Interviewer: What is the target?

Designer: A tyrosine-type recombinase/integrase from Vibrio, possibly just one domain of it.

Interviewer: Here is its sequence: MITGIEWEFIDSHTLGKVKVIHQDNTRVRYLSKEEEKALLAALTSRDARLRESLAATAHAGRYVDYLEPLIVMAMHTGLRRGELLTLRWEHISLPNRYLTIRSENAKSKKRRTVPLNDTVFHLLEAWRVQNPNADVVFVHRGQPVSVFSYPWRNLLKEAKIEQFRFHDLRHHFASKLVMAGVDLNTVRELLGHADLKMTLRYAHLAPEHKAAAVNLIG

And the starting nanobody, numbered sequentially rather than by an antibody scheme: QVQLAETGGGLVQPGGARTLSCAASESITSFYNLGWYRQAPGKPRELVAEIYSDGITIYGDSLKGRFTISRDNAANTVNLQMNNLAPEDTALYYCNAELDTIYEYREYWGQGTQVTVSS

Folding the sequences together gives this model.
């Protein structure tokens, strides 16, 4: 509750105490159909524009650089920015269509397997051909990508997408799954959430389907 | 766990200037993104300015170069310099921090500080 948090701060300030507040009071941000189309169109436009500046000596991989692969992968896997940027080819099985996210958190030790849909599978096939000797999946001029805030913000400006962060692509992934009727525990596992409470923020997006569900057994 | 505390709000004459400051309970160099948002009565919250860990700054479209965001690592604050204020800038201004590491993602909001530009 937004007003409840603000009221509590005022009371704490009057009593000389400061409470630690980390409560997220923003709604889940995900792309509309129009926004998603615009983002993908902006990626295509950017790719064409960059290839023009590379002139006749430039050569044709499927992707001009890492940005489209990075964004599309985020949209279709829900991986966090840090998970994407540290992803290594050795953790991807293209024949079995899985990737594995290793926990580097000493406290958590959690691991998960993320299946690759057709979009991501074909993306990774094409991107691997362009980067046959890389150890890390997302590279720019042979080096791991570490910062991409400028091309990301320019892309959003071109697509006229407001109030959207890179992390919101993960919210977008989760939101689309829930809207398509995927159960919250499956979404929890795909996102790597420790318990279902973390996933409940998406619950309101689920279709009304109690009647349809009981009909499946009758 | 992380506290964000805004200061610098208050009543301002049209055409005036004001600096908002946001103090963090942890080092501001830990955050991927730091920013200022505002919400006027009856309107949705909107981006005012943000600054990324690499120093890139982004401003909301309606501000027309009147506002400047900066980091002060020594003071451990993120600041918003607002110039040529007008009544339409009247809003509750919120500090925001985005922690985005390979292990976790967290978003933090301050309680807000009111800026009122007299008409």
């Amino acid at each position: 509750m937004i007003t409840g948090i603000e009221w509590e701060f005022i009371d704490s300030h009057t009593l000389g105490k400061v409470k630690v507040i980390h409560q997220d009071n923003t709604r889940v941000r995900y792309l509309s159909k129009e926004e998603e189309k615009a983002l993908l169109a902006a990626l295509t436009s950017r790719d064409a524009r960059l290839r023009e500046s590379l002139a006749a000596t430039a050569h044709a991989g499927r992707y001009v650089d890492y940005l489209e692969p990075l964004i599309v992968m985020a949209m279709h896997t829900g991986l966090r920015r840090g998970e994407l940027l540290t992803l290594r080819w050795e953790h991807i099985s293209l024949p079995n269509r899985y990737l594995t996210i290793r926990s580097e958190n000493a406290k958590s030790k959690k691991r998960r397997t993320v299946p690759l849909n057709d979009t991501v599978f074909h993306l990774l096939e094409a991107w691997r051909v362009q980067n046959p000797n890389a150890d890390v999946v997302f590279v720019h001029r042979g080096q791991p990508v570490s910062v991409f805030s400028y091309p990301w913000r320019n892309l959003l400006k071109e697509a006229k997408i407001e109030q959207f962060r890179f992390h919101d692509l993960r919210h977008h992934f989760a939101s689309k799954l829930v809207m398509a009727g995927v159960d919250l525990n499956t979404v929890r596992e795909l996102l790597g959430h420790a318990d279902l409470k973390m996933t409940l923020r998406y619950a309101h997006l689920a279709p009304e389907h109690k009647a349809a569900a009981v009909n499946l057994i009758g | 766990q992380v506290q964000l505390a805004e200061t610098g709000g208050g009543l301002v004459q049209p055409g005036g200037a004001r600096t908002l400051s946001c103090a963090a309970s942890e080092s501001i160099t830990s955050f991927y993104n730091l920013g200022w948002y505002r919400q006027a009565p009856g309107k949705p919250r909107e981006l005012v300015a943000e600054i990324y860990s690499d120093g890139i700054t982004i401003y909301g479209d309606s501000l027309k170069g009147r506002f400047t965001i900066s980091r002060d690592n020594a003071a451990n604050t993120v600041n918003l310099q607002m110039n040529n204020l007008a009544p339409e800038d009247t809003a509750l201004y919120y500090c925001n921090a985005e922690l985005d590491t390979i292990y976790e993602y967290r978003e933090y909001w301050g309680q807000g500080t009111q800026v009122t530009v007299s008409s």

Where is the site?

Designer: On an arginine-rich surface of helices and loops. The binder's CDR3 reaches target Arg81 and Arg165, while CDR2 lies against target Val147, Ser149, Tyr150 and Arg153. All structures and binding changes here are computed predictions, not observations.

Interviewer: What does Ser30→Lys + Asp54→Asn + Ile56→Val do to the binder?

Designer: Computed binding goes down. Position 30 in CDR1 makes no lasting contact either way. In CDR2, Val56 still rests on target Tyr150, but Asn54 only grazes target Val147, where aspartate packed. That loosening, or the lost negative charge, may be the cost.

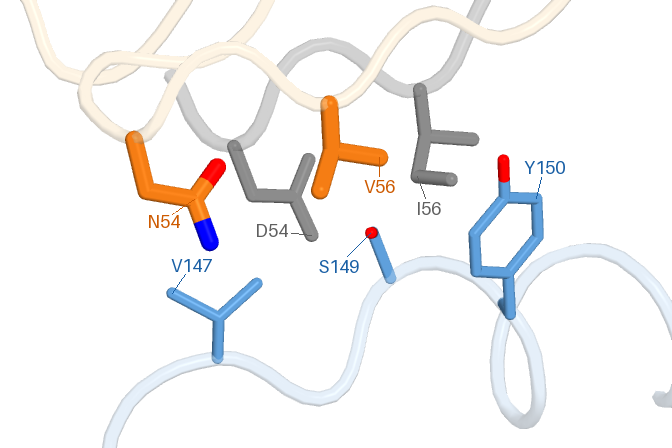
Asp54→Asn and Ile56→Val by target Val147, Ser149 and Tyr150, with old side chains gray, new ones orange and target residues blue. Here and below, any dashes link polar atoms that lie close in one sampled model; the text follows the consensus of the predictions, so the two can differ.

Interviewer: And Tyr32→Gln + Asp100→Trp + Ile102→Ala?

Designer: Predicted affinity falls sharply, with no reliable placement of the binder. Its Tyr32 and Asp100 both lay against target Arg81, and Ile102 against target Gly82 and Glu104. Tryptophan cannot replace Asp100's salt bridge, a plausible but unisolated cause.

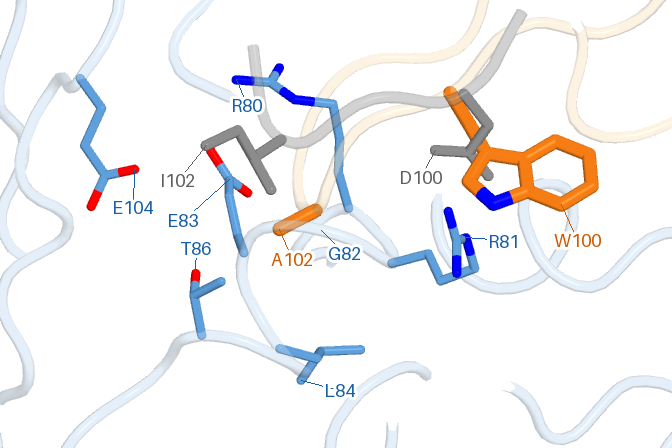
Asp100→Trp and Ile102→Ala, overlaid on the earlier pose, near target Arg81, Gly82 and Glu104.

Interviewer: What about Tyr52→Leu + Tyr103→Asn + Glu107→Leu?

Designer: The calculation strongly disfavors it and leaves the binding position uncertain. Tyr52 sat against target Ser149, Tyr103 hydrogen-bonded to the backbone of target Glu104, and Glu107 formed a salt bridge with target Arg165. Losing two rings and a charge together may be too much.

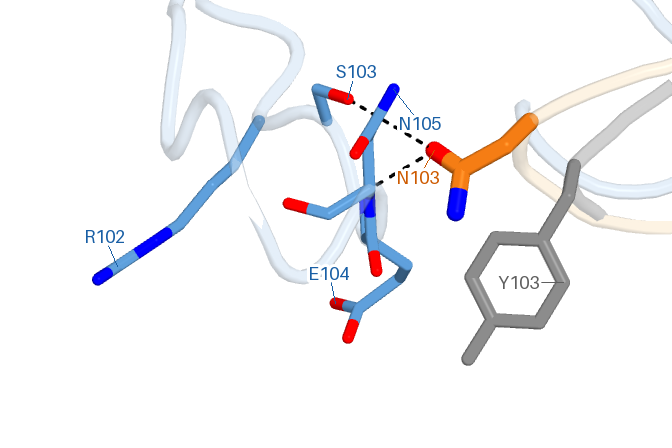
Tyr103→Asn beside target Glu104 and Asn105.

Interviewer: Ile56→Val alone?

Designer: Computed binding is about level, so the starting design remains the current lead. The binder shifts, and the smaller valine loses steady contact with target Tyr150, which suggests that contact contributes little here.

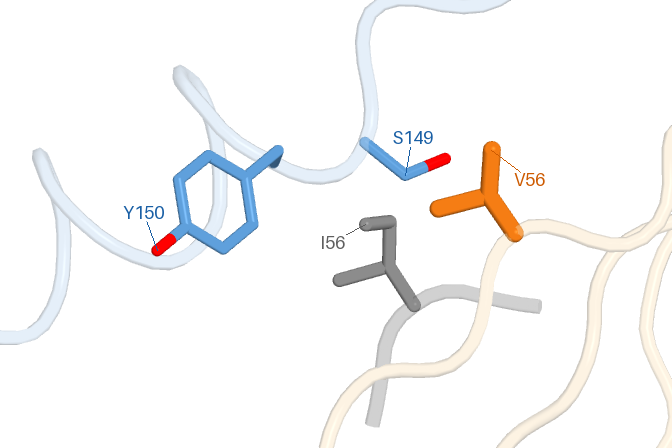
Ile56→Val near target Ser149 and Tyr150.

Interviewer: How does Glu98→Trp + Ile102→Lys + Tyr105→Lys fare?

Designer: The modelled interaction gets much weaker, and no dependable pose emerges. These CDR3 positions lay against target Arg165, Gly82 and Glu104, and His167, respectively. Removing an acid and adding two lysines may suit this positive surface poorly.

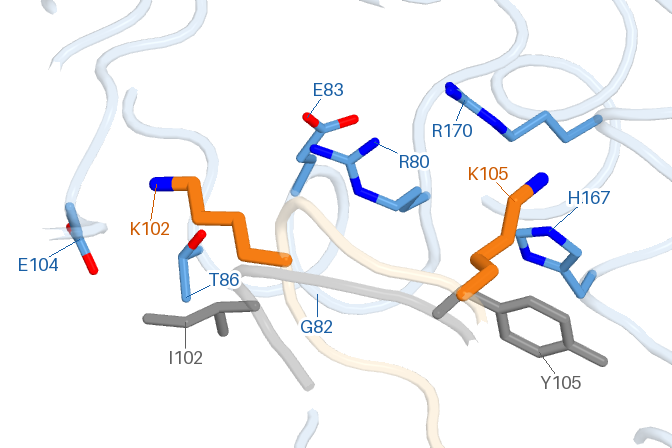
Ile102→Lys and Tyr105→Lys, overlaid on the earlier pose, near target Gly82, Glu104 and His167.

Interviewer: And Asn33→Ala?

Designer: The modelled interface deteriorates. This CDR1 asparagine only brushed target Arg165, and alanine makes no steady contact. So slight a loss hardly explains the result; perhaps asparagine helps shape the loop.

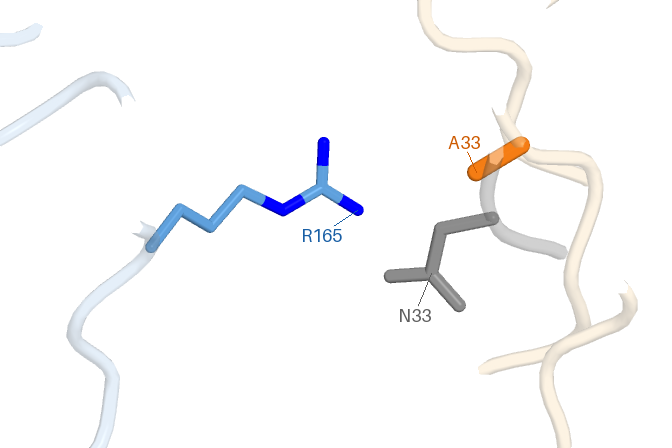
Asn33→Ala near target Arg165.

Interviewer: What happens with Ile58→Ser?

Designer: Predicted affinity rises, making this the current lead. Isoleucine in CDR2 merely leaned on target Arg153, whereas serine hydrogen-bonds to it, and a small hydroxyl probably suits that charged neighbor better. The binder also resettles: its backbone bond to target Gln163 passes from framework Arg45 to Leu47, Ile102 trades target Glu104 for Thr86, and Tyr103 loses its hydrogen bond.

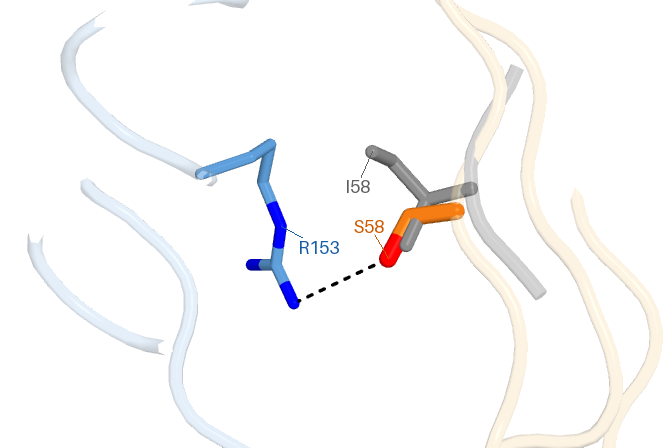
Ile58→Ser beside target Arg153.

Interviewer: On that background, Asp54→Glu + Ile56→Val + Ile102→Lys?

Designer: The modelled interface improves, and all three changes enter the current lead. Asp54 already hydrogen-bonded to target Ser149; the longer glutamate bonds to its backbone too, while staying against target Val147. Val56 keeps contact with target Tyr150, and Lys102 keeps target Thr86 but leaves Gly82, whose backbone now bonds to binder Asp100. Glutamate's reach is an appealing explanation, though nothing isolates it.

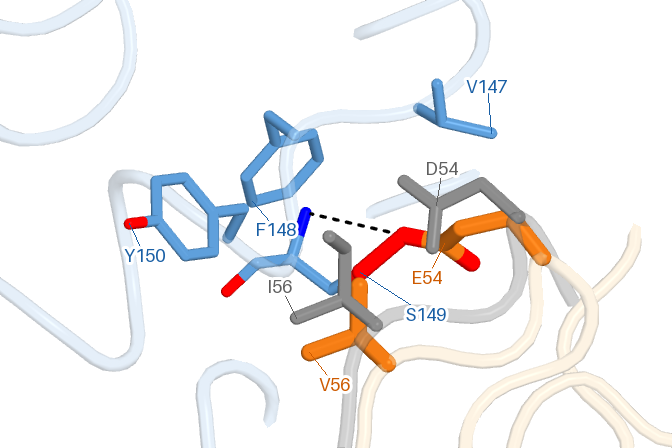
Asp54→Glu and Ile56→Val by target Val147, Ser149 and Tyr150.

Interviewer: Next, Ser30→Lys + Glu54→Asn + Thr101→Asn?

Designer: Computed binding drops steeply. Asn54 stays against target Val147 but loses both hydrogen bonds to target Ser149, and Val56 slips off target Tyr150. Lys30 finds no steady partner, and position 101 swaps a faint touch on target Gly82 for one on Arg80. The loosened CDR2 seems the likeliest cause.

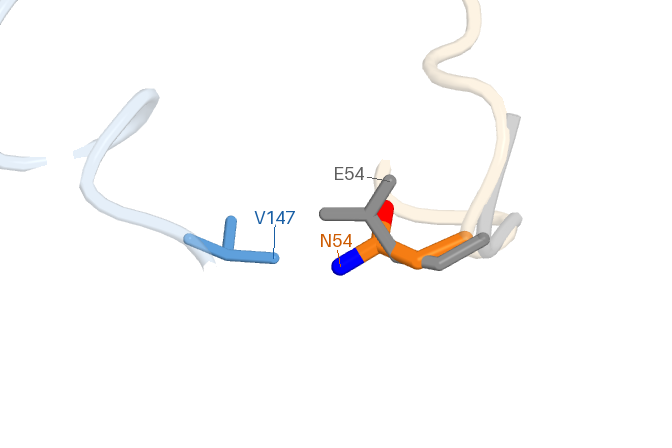
Glu54→Asn near target Val147, with the old binder overlaid on the new pose.

Interviewer: Ser58→Trp + Glu98→Lys + Lys102→Gln?

Designer: This is heavily disfavored by the calculation, without a trustworthy pose. Tryptophan removes the hydroxyl that bonded to target Arg153, and Glu98, which in the current lead forms a salt bridge with target Arg165, becomes a potentially repelling charge. Lys102 lay against target Thr86; glutamine's effect there is unclear.

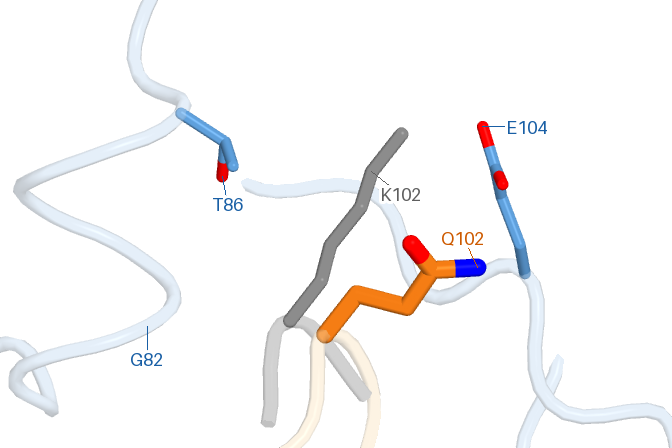
Lys102→Gln, overlaid on the earlier pose, near target Gly82, Thr86 and Glu104.

Interviewer: What of Glu54→Asp + Lys102→Ile + Glu104→Ile?

Designer: Predicted affinity falls a long way. Asp54 keeps its charge yet loses both bonds to target Ser149, suggesting that length matters. Ile102 still meets target Thr86, but binder position 104 loses its light touch on target Arg80, and Asp100 its bond to target Gly82. Those losses could contribute too.

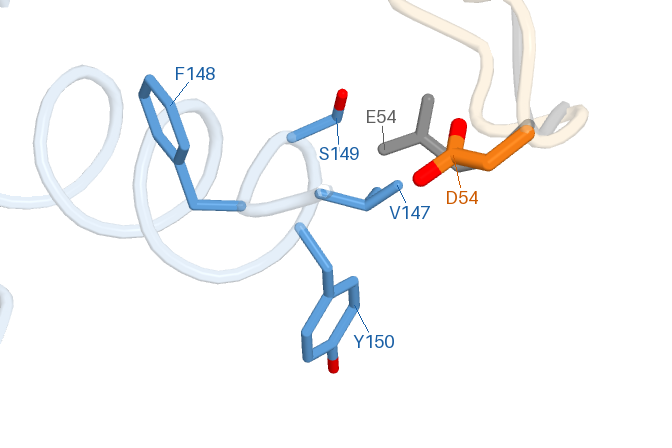
Glu54→Asp by target Val147 and Ser149.

Interviewer: And Ser58→Lys + Tyr103→Asn + Glu104→Arg?

Designer: The modelled interaction becomes far weaker, and the binder cannot be placed with confidence. Positive charges now occupy positions that faced target Arg153 and Arg80, so repulsion is plausible. Tyr103 had only glancing contacts.

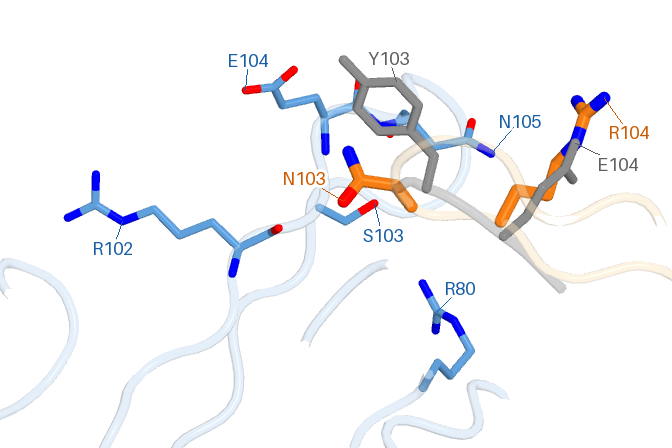
Tyr103→Asn and Glu104→Arg, overlaid on the earlier pose, near target Arg80, Glu104 and Asn105.

Interviewer: How about Ser58→Gln + Tyr103→His + Glu104→Tyr?

Designer: Computed binding goes down. Gln58 lies against target Arg153 without serine's hydrogen bond, and Asp100 loses its bond to target Gly82. The binder's new Tyr104 packs against the target's Glu104, which His103 merely skims. The added packing apparently fails to offset the losses.

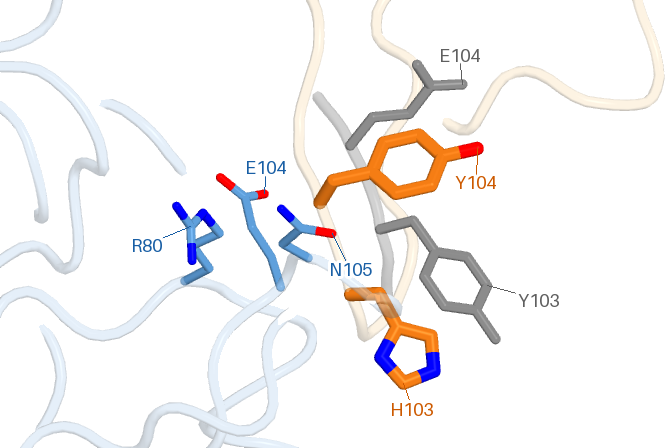
Tyr103→His and Glu104→Tyr near target Arg80, Glu104 and Asn105.

Interviewer: What does Ser30→Lys + Tyr32→Trp + Leu34→Met do?

Designer: The modelled interaction gets stronger, and this becomes the current lead. In CDR1, tyrosine lay against target Arg81; tryptophan's broader ring covers target Phe148 as well. Positions 30 and 34 make no steady contact before or after. As the binder shifts, Asp100 gains a salt bridge and Thr101 a backbone bond with target Arg80, while Glu98 leaves target Arg165. Tryptophan is the likely contributor, but the trial cannot separate the three.

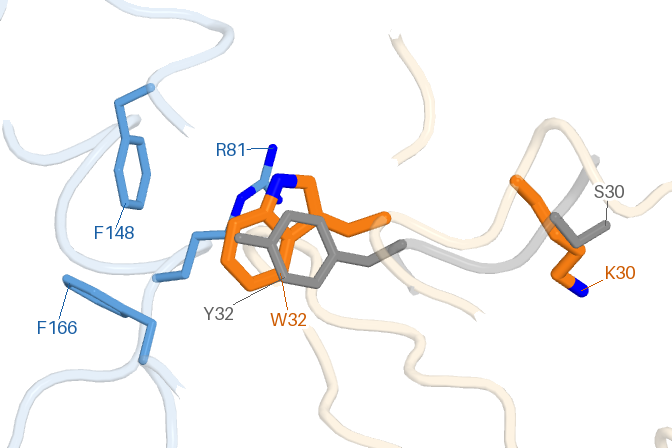
Tyr32→Trp and Ser30→Lys, with target Arg81, Phe148 and Phe166.

Interviewer: Then Thr101→Asn + Tyr103→Phe + Tyr105→Lys?

Designer: The modelled interface deteriorates badly, with no convincing pose. Thr101 bonded through its backbone, and Tyr103 touched the target only lightly. Tyr105, however, lay against target Arg80 and His167, where lysine would plausibly lose ring packing and meet a like charge.

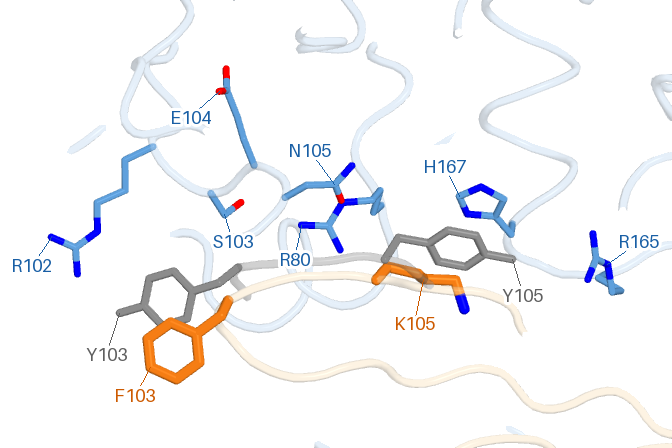
Tyr105→Lys and Tyr103→Phe, overlaid on the earlier pose, near target Arg80, Asn105 and His167.

Interviewer: And Thr101→His + Tyr103→Phe + Glu107→Lys?

Designer: Predicted affinity falls sharply, and the pose is again uncertain. Reversing Glu107's charge rules out its salt bridge with target Arg165. But this trial and the previous one both replace Thr101 and remove Tyr103's hydroxyl, so those changes may matter too.

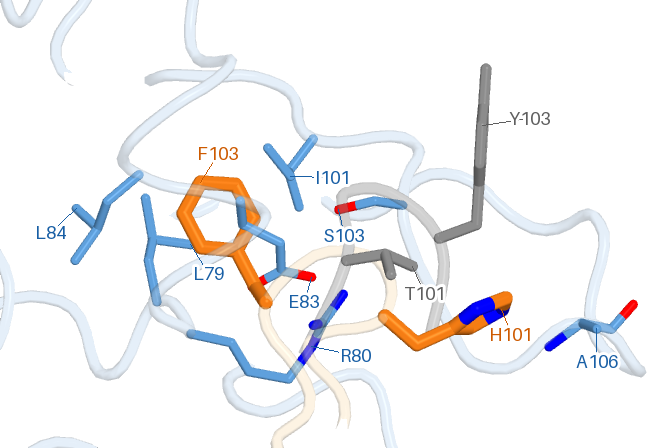
Tyr103→Phe and Thr101→His, overlaid on the earlier pose, near target Arg80, Glu83 and Ser103.

Interviewer: Which design comes out best overall?

Designer: The one carrying Ser30→Lys + Tyr32→Trp + Leu34→Met + Asp54→Glu + Ile56→Val + Ile58→Ser + Ile102→Lys. Its predicted affinity is far above the start's, with a confidently modelled interface.

Its sequence is: QVQLAETGGGLVQPGGARTLSCAASESITKFWNMGWYRQAPGKPRELVAEIYSEGVTSYGDSLKGRFTISRDNAANTVNLQMNNLAPEDTALYYCNAELDTKYEYREYWGQGTQVTVSS

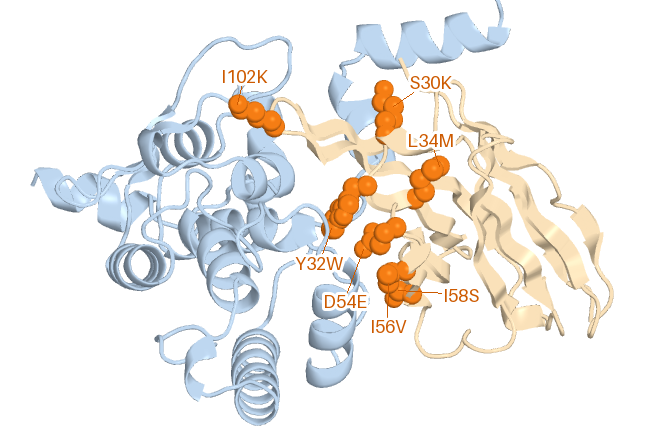
The final complex, target pale blue and binder pale orange, with side chains that differ from the start as orange spheres.

Interviewer: So what does this target want from a binder?

Designer: The predictions favor acids facing its arginines: binder Asp100 at target Arg80 and Arg81, and binder Glu107 at target Arg165. The CDR3 backbone adds hydrogen bonds to target Arg80. They favor broad rings, with binder Trp32 on target Arg81 and Phe148, and binder Tyr105 on target Arg80 and His167. In CDR2, they favor a glutamate at 54 that reaches target Ser149, and a small serine at 58 beside target Arg153.

They disfavor shortening Glu54, enlarging Ser58, replacing Asn33 with alanine, and putting positive charges directly opposite target arginines, although binder Lys30 and Lys102 are accommodated. Most of this is inferred from combined changes; only Ile58→Ser shows a predicted gain on its own.